# A minibinder against a B box domain from Desulfarculaceae

A phenylalanine projects from a helix of the target, a B box-type domain-containing protein from Desulfarculaceae, and supplies the most distinctive side chain of the site. Around it lie a proline-containing loop, a short strand and an acidic helix. The sequence shown may be just one domain of the protein.

Target: MNMQDFCRNHPDRPATAHCQKYGYGYCDECLETDPHCSEPEIYCKFRPQCVINFQAKENRRAARQAGA

Starting minibinder, 94 residues: SDEDDDEELTEENIKNFIKQVARILINMAKKVKDDKDKARFKRTIRRLLRALSKMTKNNKKLKKVIREILDEVDTKDLKALAQLAKKLIKILES

In silico complex, binder last:
């Protein structure tokens, strides 16, 4: 499996974090503001340890607390 | 909470999460160019390390290093913080 050198959402930005299943890269900005699993509905053995999923869940919690 | 379905963390899951966080800290520290990058670095690392602190309550060595990074994120330079992150990896691999 290849860890991608660049963000999957911003091809001109280097990846800071990776999806462990497919190697998709996420830049610093996406890791903070728009981290998301490409297949959230499909079983992933890495999900309990996945930083991408953790950040997505924390963003949803923060949005809920802010007024949702 | 939204996290109730994911509460079954094994020691292996915790170890791998810590390694990812440490590598993220090291990578982000290398890329900081300006105050905007530095602020994002601090926000991201505080969130991730606070989560690690909860996960490592039964490991005194790891908890001490995580707390040191959290306490000093505003006062230490980025090289020093990256070296503390490398120490986390070293503890996990010892």
């Amino acid at each position: 499996m290849n860890m991608q050198d660049f963000c999957r959402n911003h091809p001109d930005r280097p990846a800071t974090a990776h999806c462990q299943k497919y190697g998709y890269g996420y830049c610093d900005e996406c890791l903070e503001t728009d981290p998301h699993c490409s297949e959230p509905e499909i079983y992933c053995k890495f999900r309990p340890q996945c930083v991408i999923n953790f950040q997505a869940k924390e963003n949803r919690r923060a949005a809920r607390q802010a007024g949702a | 909470s939204d996290e109730d379905d994911d509460e079954e963390l094994t020691e292996e899951n915790i170890k791998n999460f810590i390694k990812q966080v440490a590598r993220i800290l090291i990578n982000m520290a290398k890329k900081v160019k300006d105050d905007k990058d530095k602020a994002r670095f601090k926000r991201t690392i505080r969130r991730l390390l606070r989560a690690l602190s909860k996960m490592t309550k039964n490991n005194k060595k790891l908890k001490k290093v995580i707390r040191e990074i959290l306490d000093e994120v505003d006062t230490k330079d980025l090289k020093a913080l990256a070296q503390l992150a490398k120490k986390l990896i070293k503890i996990l691999e010892s």

That phenylalanine is target F54, and binder helices 1 and 2 both meet it. Each mutant is compared with the parent, the best design up to that point. The structures and binding effects described here may be plausible, but all are computed and none is measured.

## The two binder helices and the N-terminal loop

The first mutant combines N16→Q in helix 1 with R40→Q and R47→K in helix 2, and predicted binding is greatly reduced. In the parent, N16 hydrogen-bonds to target Q49, R40 forms a salt bridge with target E32, and R47 hydrogen-bonds to target Q55 and N59. The mutations lengthen an amide, remove a charge and replace a guanidinium with a simple amine. The mutant cannot be placed reliably on the target, and the damage cannot be assigned to any one change.

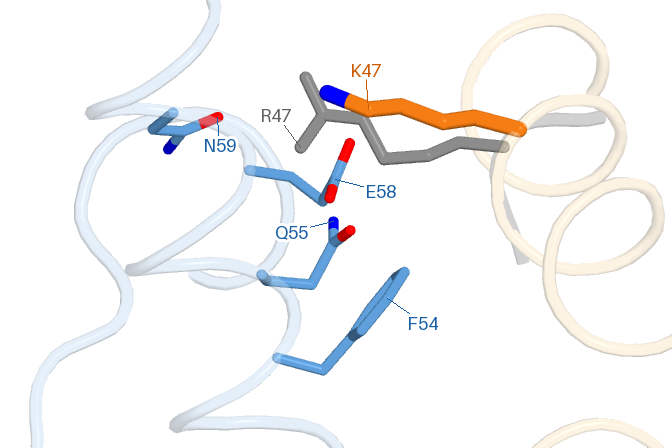
R47→K laid onto the parent's pose near target F54, Q55, E58 and N59, with the old side chain gray, the new one orange and target residues blue. Throughout, dashed lines are the polar contacts of just the one model drawn; the discussion ignores those that don't recur across predictions.

With D6→I, I24→T and R40→W, the design ranks far worse. Binder D6, in the N-terminal loop, has no lasting contact, whereas I24 nestles among target T16, A17, L31 and V51. Threonine is smaller and more polar, and tryptophan at position 40 cannot pair ionically with target E32. Either could matter, but no dependable model of the complex emerges.

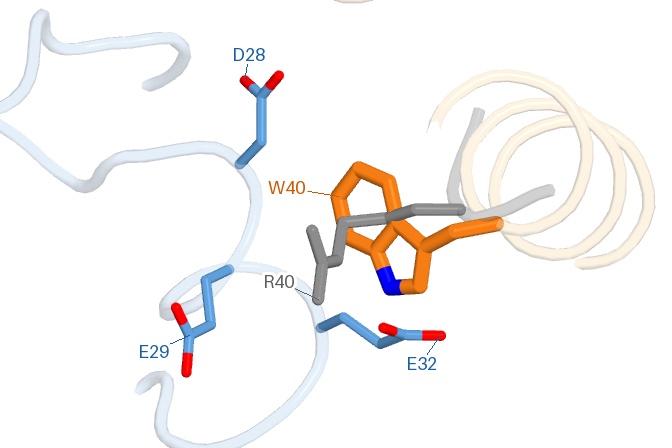
R40→W laid onto the parent's pose beside target D28, E29 and E32.

Combining F17→Y, R40→Y and R47→G is expected to reduce affinity sharply. Binder F17 rests against target Q49, V51 and F54, where an added hydroxyl may be hard to bury. The other mutations remove positive charge facing target E32 and E58, and glycine may also loosen helix 2. These remain inferences, since the mutant's binding mode is uncertain.

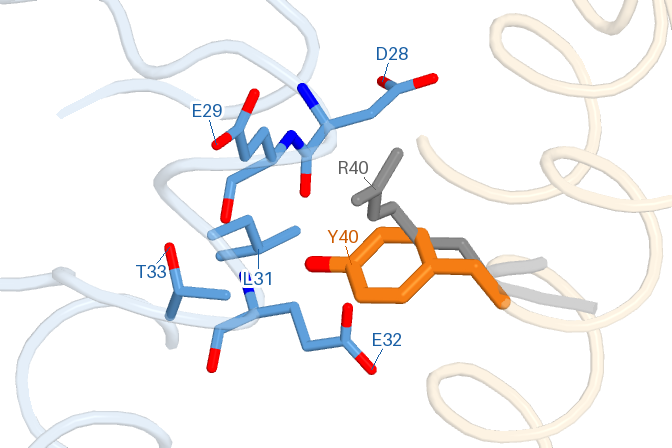
R40→Y superimposed on the parent's pose, with target D28, E29, L31, E32 and T33.

The single mutation S1→Y ranks worse. At the tip of the binder's loop, serine only grazes target R61, and tyrosine finds no stable partner. So small a contact change does not explain the result.

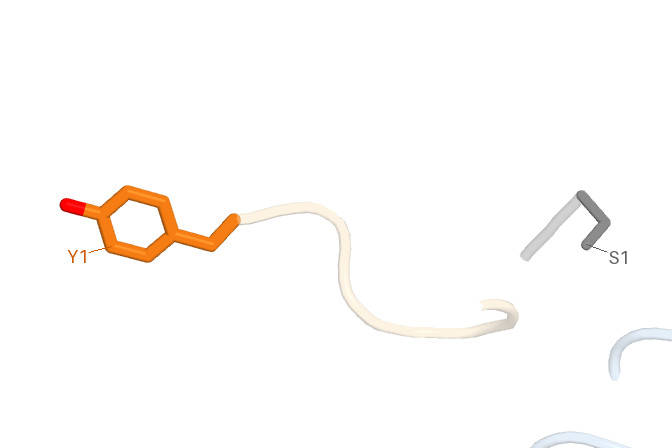
S1→Y with the parent laid onto the mutant's pose and no target residue near enough to draw.

The modelled interaction gets much weaker with D6→N, I24→M and R43→L. Methionine puts a longer, more flexible chain where isoleucine fits against target L31 and V51, and leucine cannot keep the salt bridge from binder R43 to target E32. Both are plausible costs, though without a reliable pose neither can be confirmed.

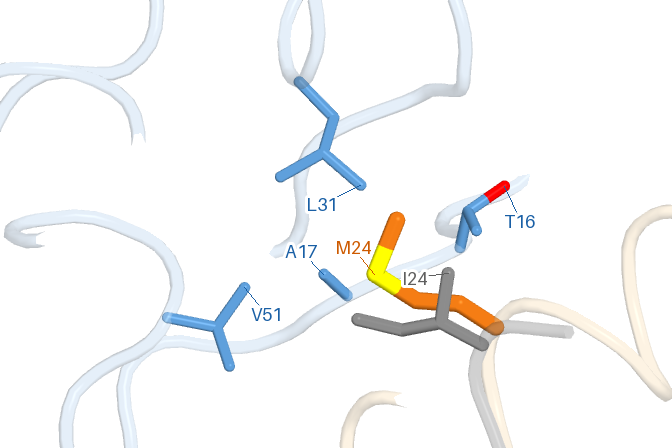
I24→M laid onto the parent's pose among target T16, A17, L31 and V51.

## Helix 1 along the target's loop and strand

A mutant carrying F17→L, Q20→R and K31→N has reduced predicted binding. Binder L17 keeps the phenylalanine's partners and adds target C50. However, R20 lies against target Q20 and V51 without the former hydrogen bond to the target Q49 backbone, and the shorter N31 gives up the lysine's contacts with target P14, A15 and T16. The binder shifts, perhaps because helix 1 has lost these polar anchors.

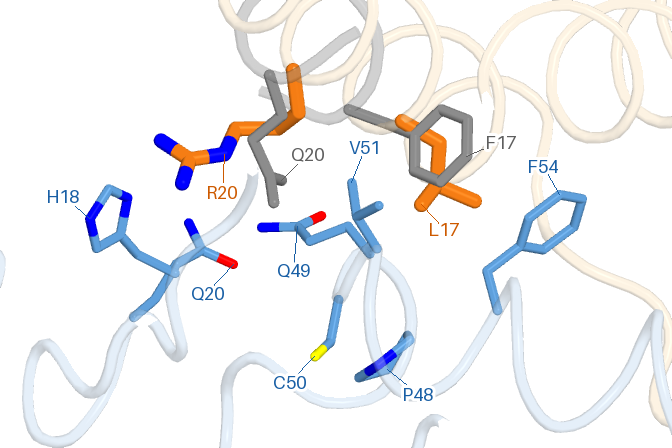
F17→L and Q20→R, with target H18, Q20, Q49, C50, V51 and F54.

On its own, Q20→E weakens the modelled interaction. The glutamate still touches target V51, but the hydrogen bond to the target Q49 backbone disappears. Glutamine can donate a hydrogen bond to a backbone carbonyl and a carboxylate cannot. Since arginine also misses this bond, the position probably needs a donor of suitable length.

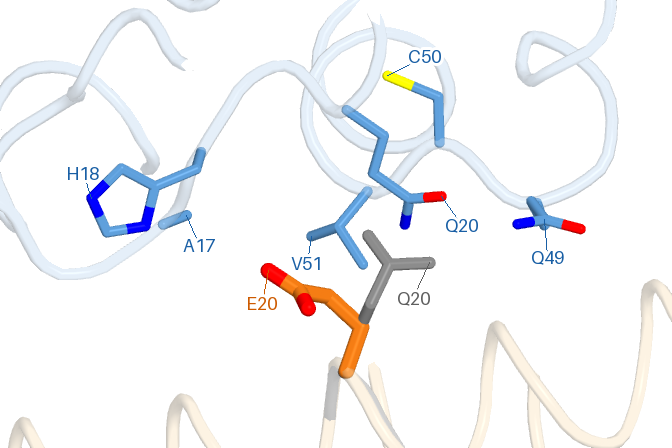
Binder Q20→E near target A17, H18, Q20, Q49, C50 and V51.

N13→D, early in helix 1, is expected to reduce affinity. Asparagine sits against target P48 and hydrogen-bonds to target Q49, while aspartate hardly reaches either. The two side chains are similar in size, so this target loop appears to prefer a neutral amide to an acid.

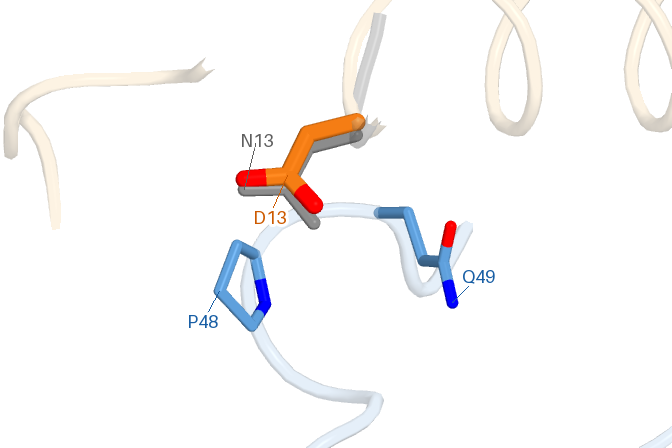
N13→D beside target P48 and Q49.

Together, L9→K, F17→L and R43→K rank worse. In the binder's loop, K9 hydrogen-bonds to the backbone of target P48 and touches target F54, and L17 again adds target C50. On helix 2, K43 loses the salt bridge to target E32, and binder R40 no longer lies against target D28 and E29. A looser hold on the acidic helix may outweigh the gains, although no mutation is isolated here.

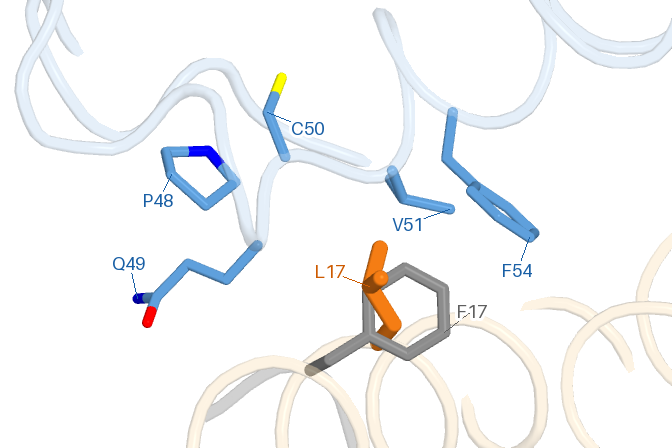
F17→L with target P48, Q49, C50, V51 and F54.

For F17→L with N27→R and K54→R, predicted binding is improved, and this mutant replaces the starting design as the parent. Binder L17 retains target Q49, V51 and F54. Where N27 only brushes target T16, the longer R27 hydrogen-bonds to the backbone of target A15 and T16. Binder R54 forms a salt bridge with target E58 that the lysine lacks, despite approaching the like-charged target R61.

The pose shifts, and binder I24 loses target L31 and V51. The arginines' new polar contacts plausibly compensate, but the gain belongs to the set: L17 has now appeared in both better and worse mutants, never alone.

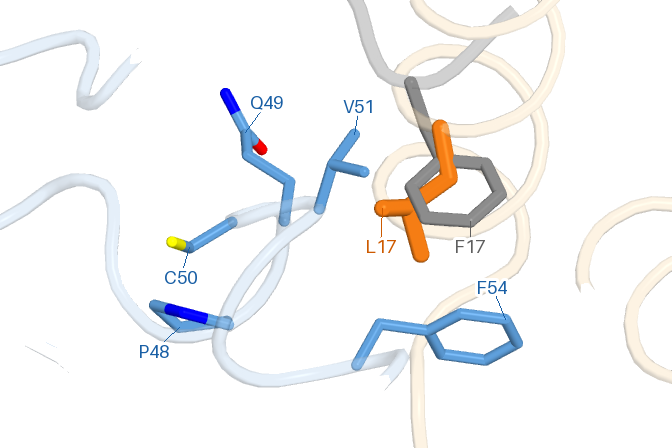
F17→L shown against target P48, Q49, C50, V51 and F54.

## Helix 2 against the target's helices

T44→L leaves predicted binding essentially unchanged and is not kept. Threonine hydrogen-bonds to target D28, whereas leucine leans on target L31 and Q55, and binder R40 gains a salt bridge with target E32. The lost hydrogen bond and the added contacts seem to balance.

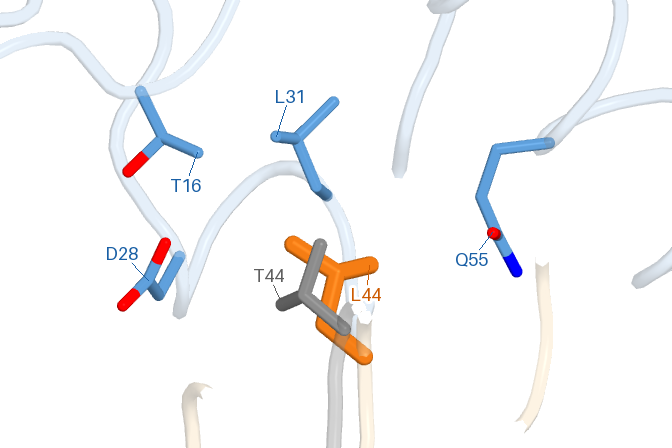
T44→L among target T16, D28, L31 and Q55.

With L48→D, the modelled interaction gets weaker. Leucine covers target V51, F54 and Q55 at the center of the site. Aspartate still meets the latter two and hydrogen-bonds to target Q55, but it loses target V51, and binder I24 leaves target T16 and A17. The new bond probably cannot repay the cost of placing a charge against this largely nonpolar surface.

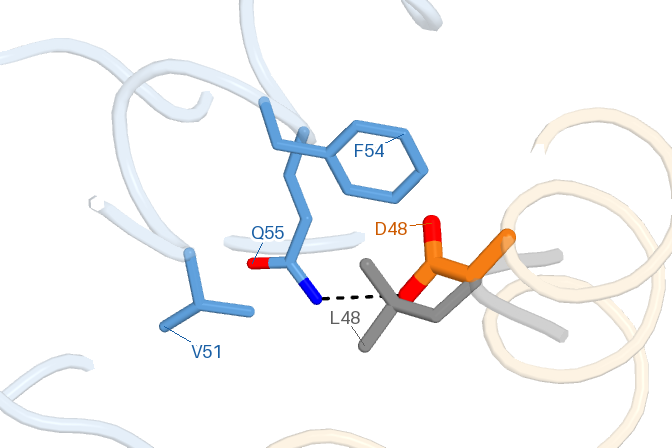
L48→D facing target V51, F54 and Q55.

A51→G is expected to enhance affinity and is carried forward into the parent. Alanine presses against target F54 and E58, which glycine scarcely touches. Elsewhere, binder I24 regains target L31 and V51 and binder N16 hydrogen-bonds to target Q49, while other contacts lapse, including that of binder L9 with target F54. Glycine usually destabilizes a helix, but removing the methyl group here may let the binder settle more favorably across the site.

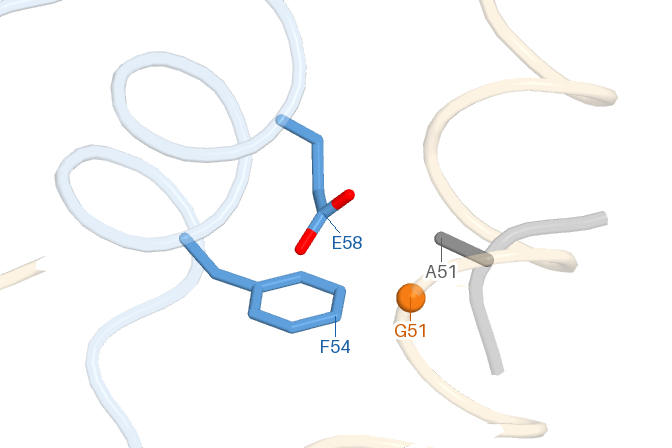
A51→G next to target F54 and E58.

Repeated in the G51 parent, T44→L ranks about the same and is not retained. Here threonine only skims target E32 and Q55, and leucine makes fuller contact with target D28, L31 and E32. Binder I24 meanwhile loses target T16, L31 and V51. In both backgrounds, leucine appears to trade contacts without a net benefit.

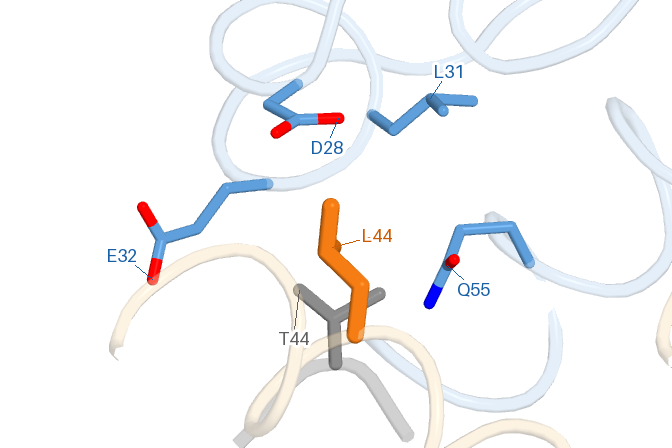
T44→L with target D28, L31, E32 and Q55.

L48→A greatly reduces predicted binding. Alanine falls almost out of reach of target F54 and Q55, and binder I24 again parts from target L31 and V51. Taken with the aspartate mutant, this suggests that position 48 needs both bulk and nonpolar character.

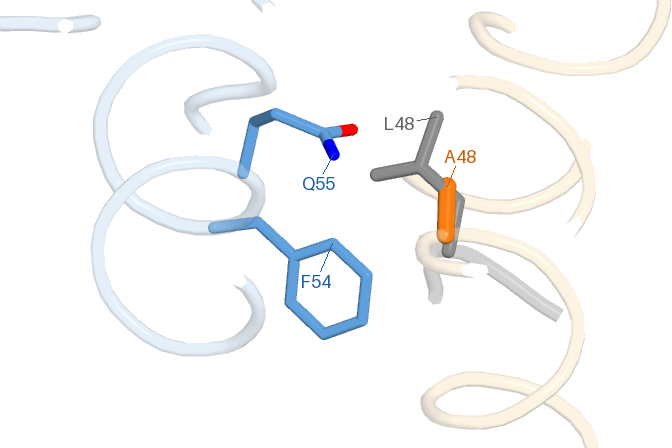
L48→A opposite target F54 and Q55.

The combination of E3→I, R40→A and R47→L ranks worse. Binder I3 loses the loop's salt bridge to target R60, and A40 keeps only target D28, giving up the salt bridge to target E32. Binder L47 touches target E32 in place of target N59 and A62, and cannot form the arginine's hydrogen bond. Each mutation removes a polar interaction, but their individual costs cannot be separated.

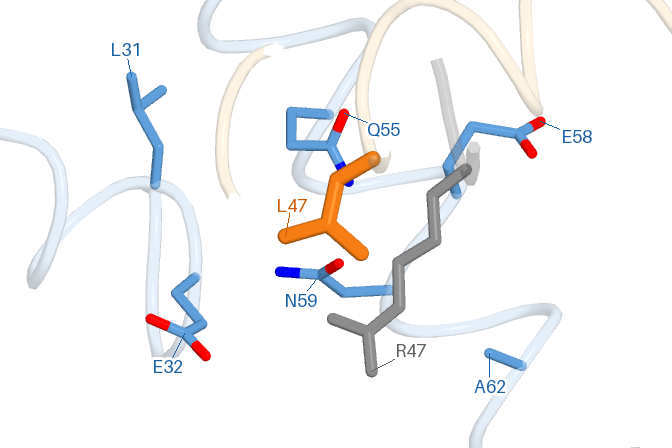
R47→L with target L31, E32, Q55, E58, N59 and A62.

## The interface as a whole

The best design carries F17→L, N27→R, A51→G and K54→R. It ranks far better than the starting design, and its interface is predicted with confidence.

Best design: SDEDDDEELTEENIKNLIKQVARILIRMAKKVKDDKDKARFKRTIRRLLRGLSRMTKNNKKLKKVIREILDEVDTKDLKALAQLAKKLIKILES

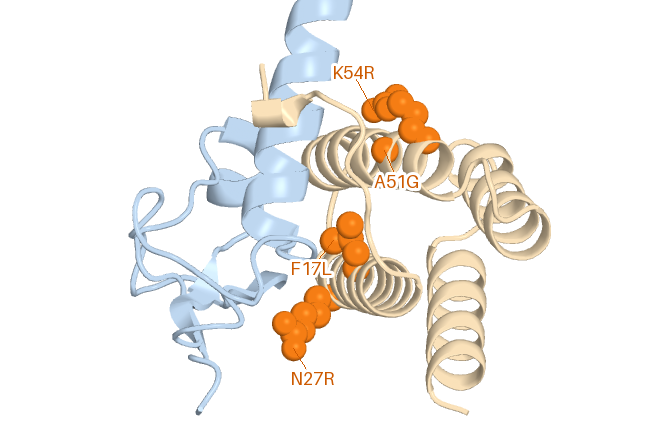
The whole final complex, with the target pale blue, the binder pale orange and side chains that differ from the start as orange spheres.

The predictions favor a nonpolar center around target F54, supplied by binder L17, V21, L48, L52 and M55, with I24 covering target L31 and V51 alongside. The clearest evidence is for a bulky hydrophobic side chain at position 48 and for glycine over alanine at position 51. Position 44 accepts threonine or leucine about equally.

Along the target's loop, the models prefer neutral amides at binder positions 13 and 20, which join N16 in hydrogen-bonding to target Q49. Long basic side chains line the rim: binder R27 and K31 reach target T16, binder R40 and R43 pair with target E32, binder R47 bonds to target N59, and binder R54 pairs with target E58. Support for these rim positions, and for N16, L17 and I24, is less direct because they change only in combinations.

The predictions argue against shrinking position 48, placing acids at positions 13, 20 or 48, and combinations that replace I24 or the arginines at 40, 43 and 47.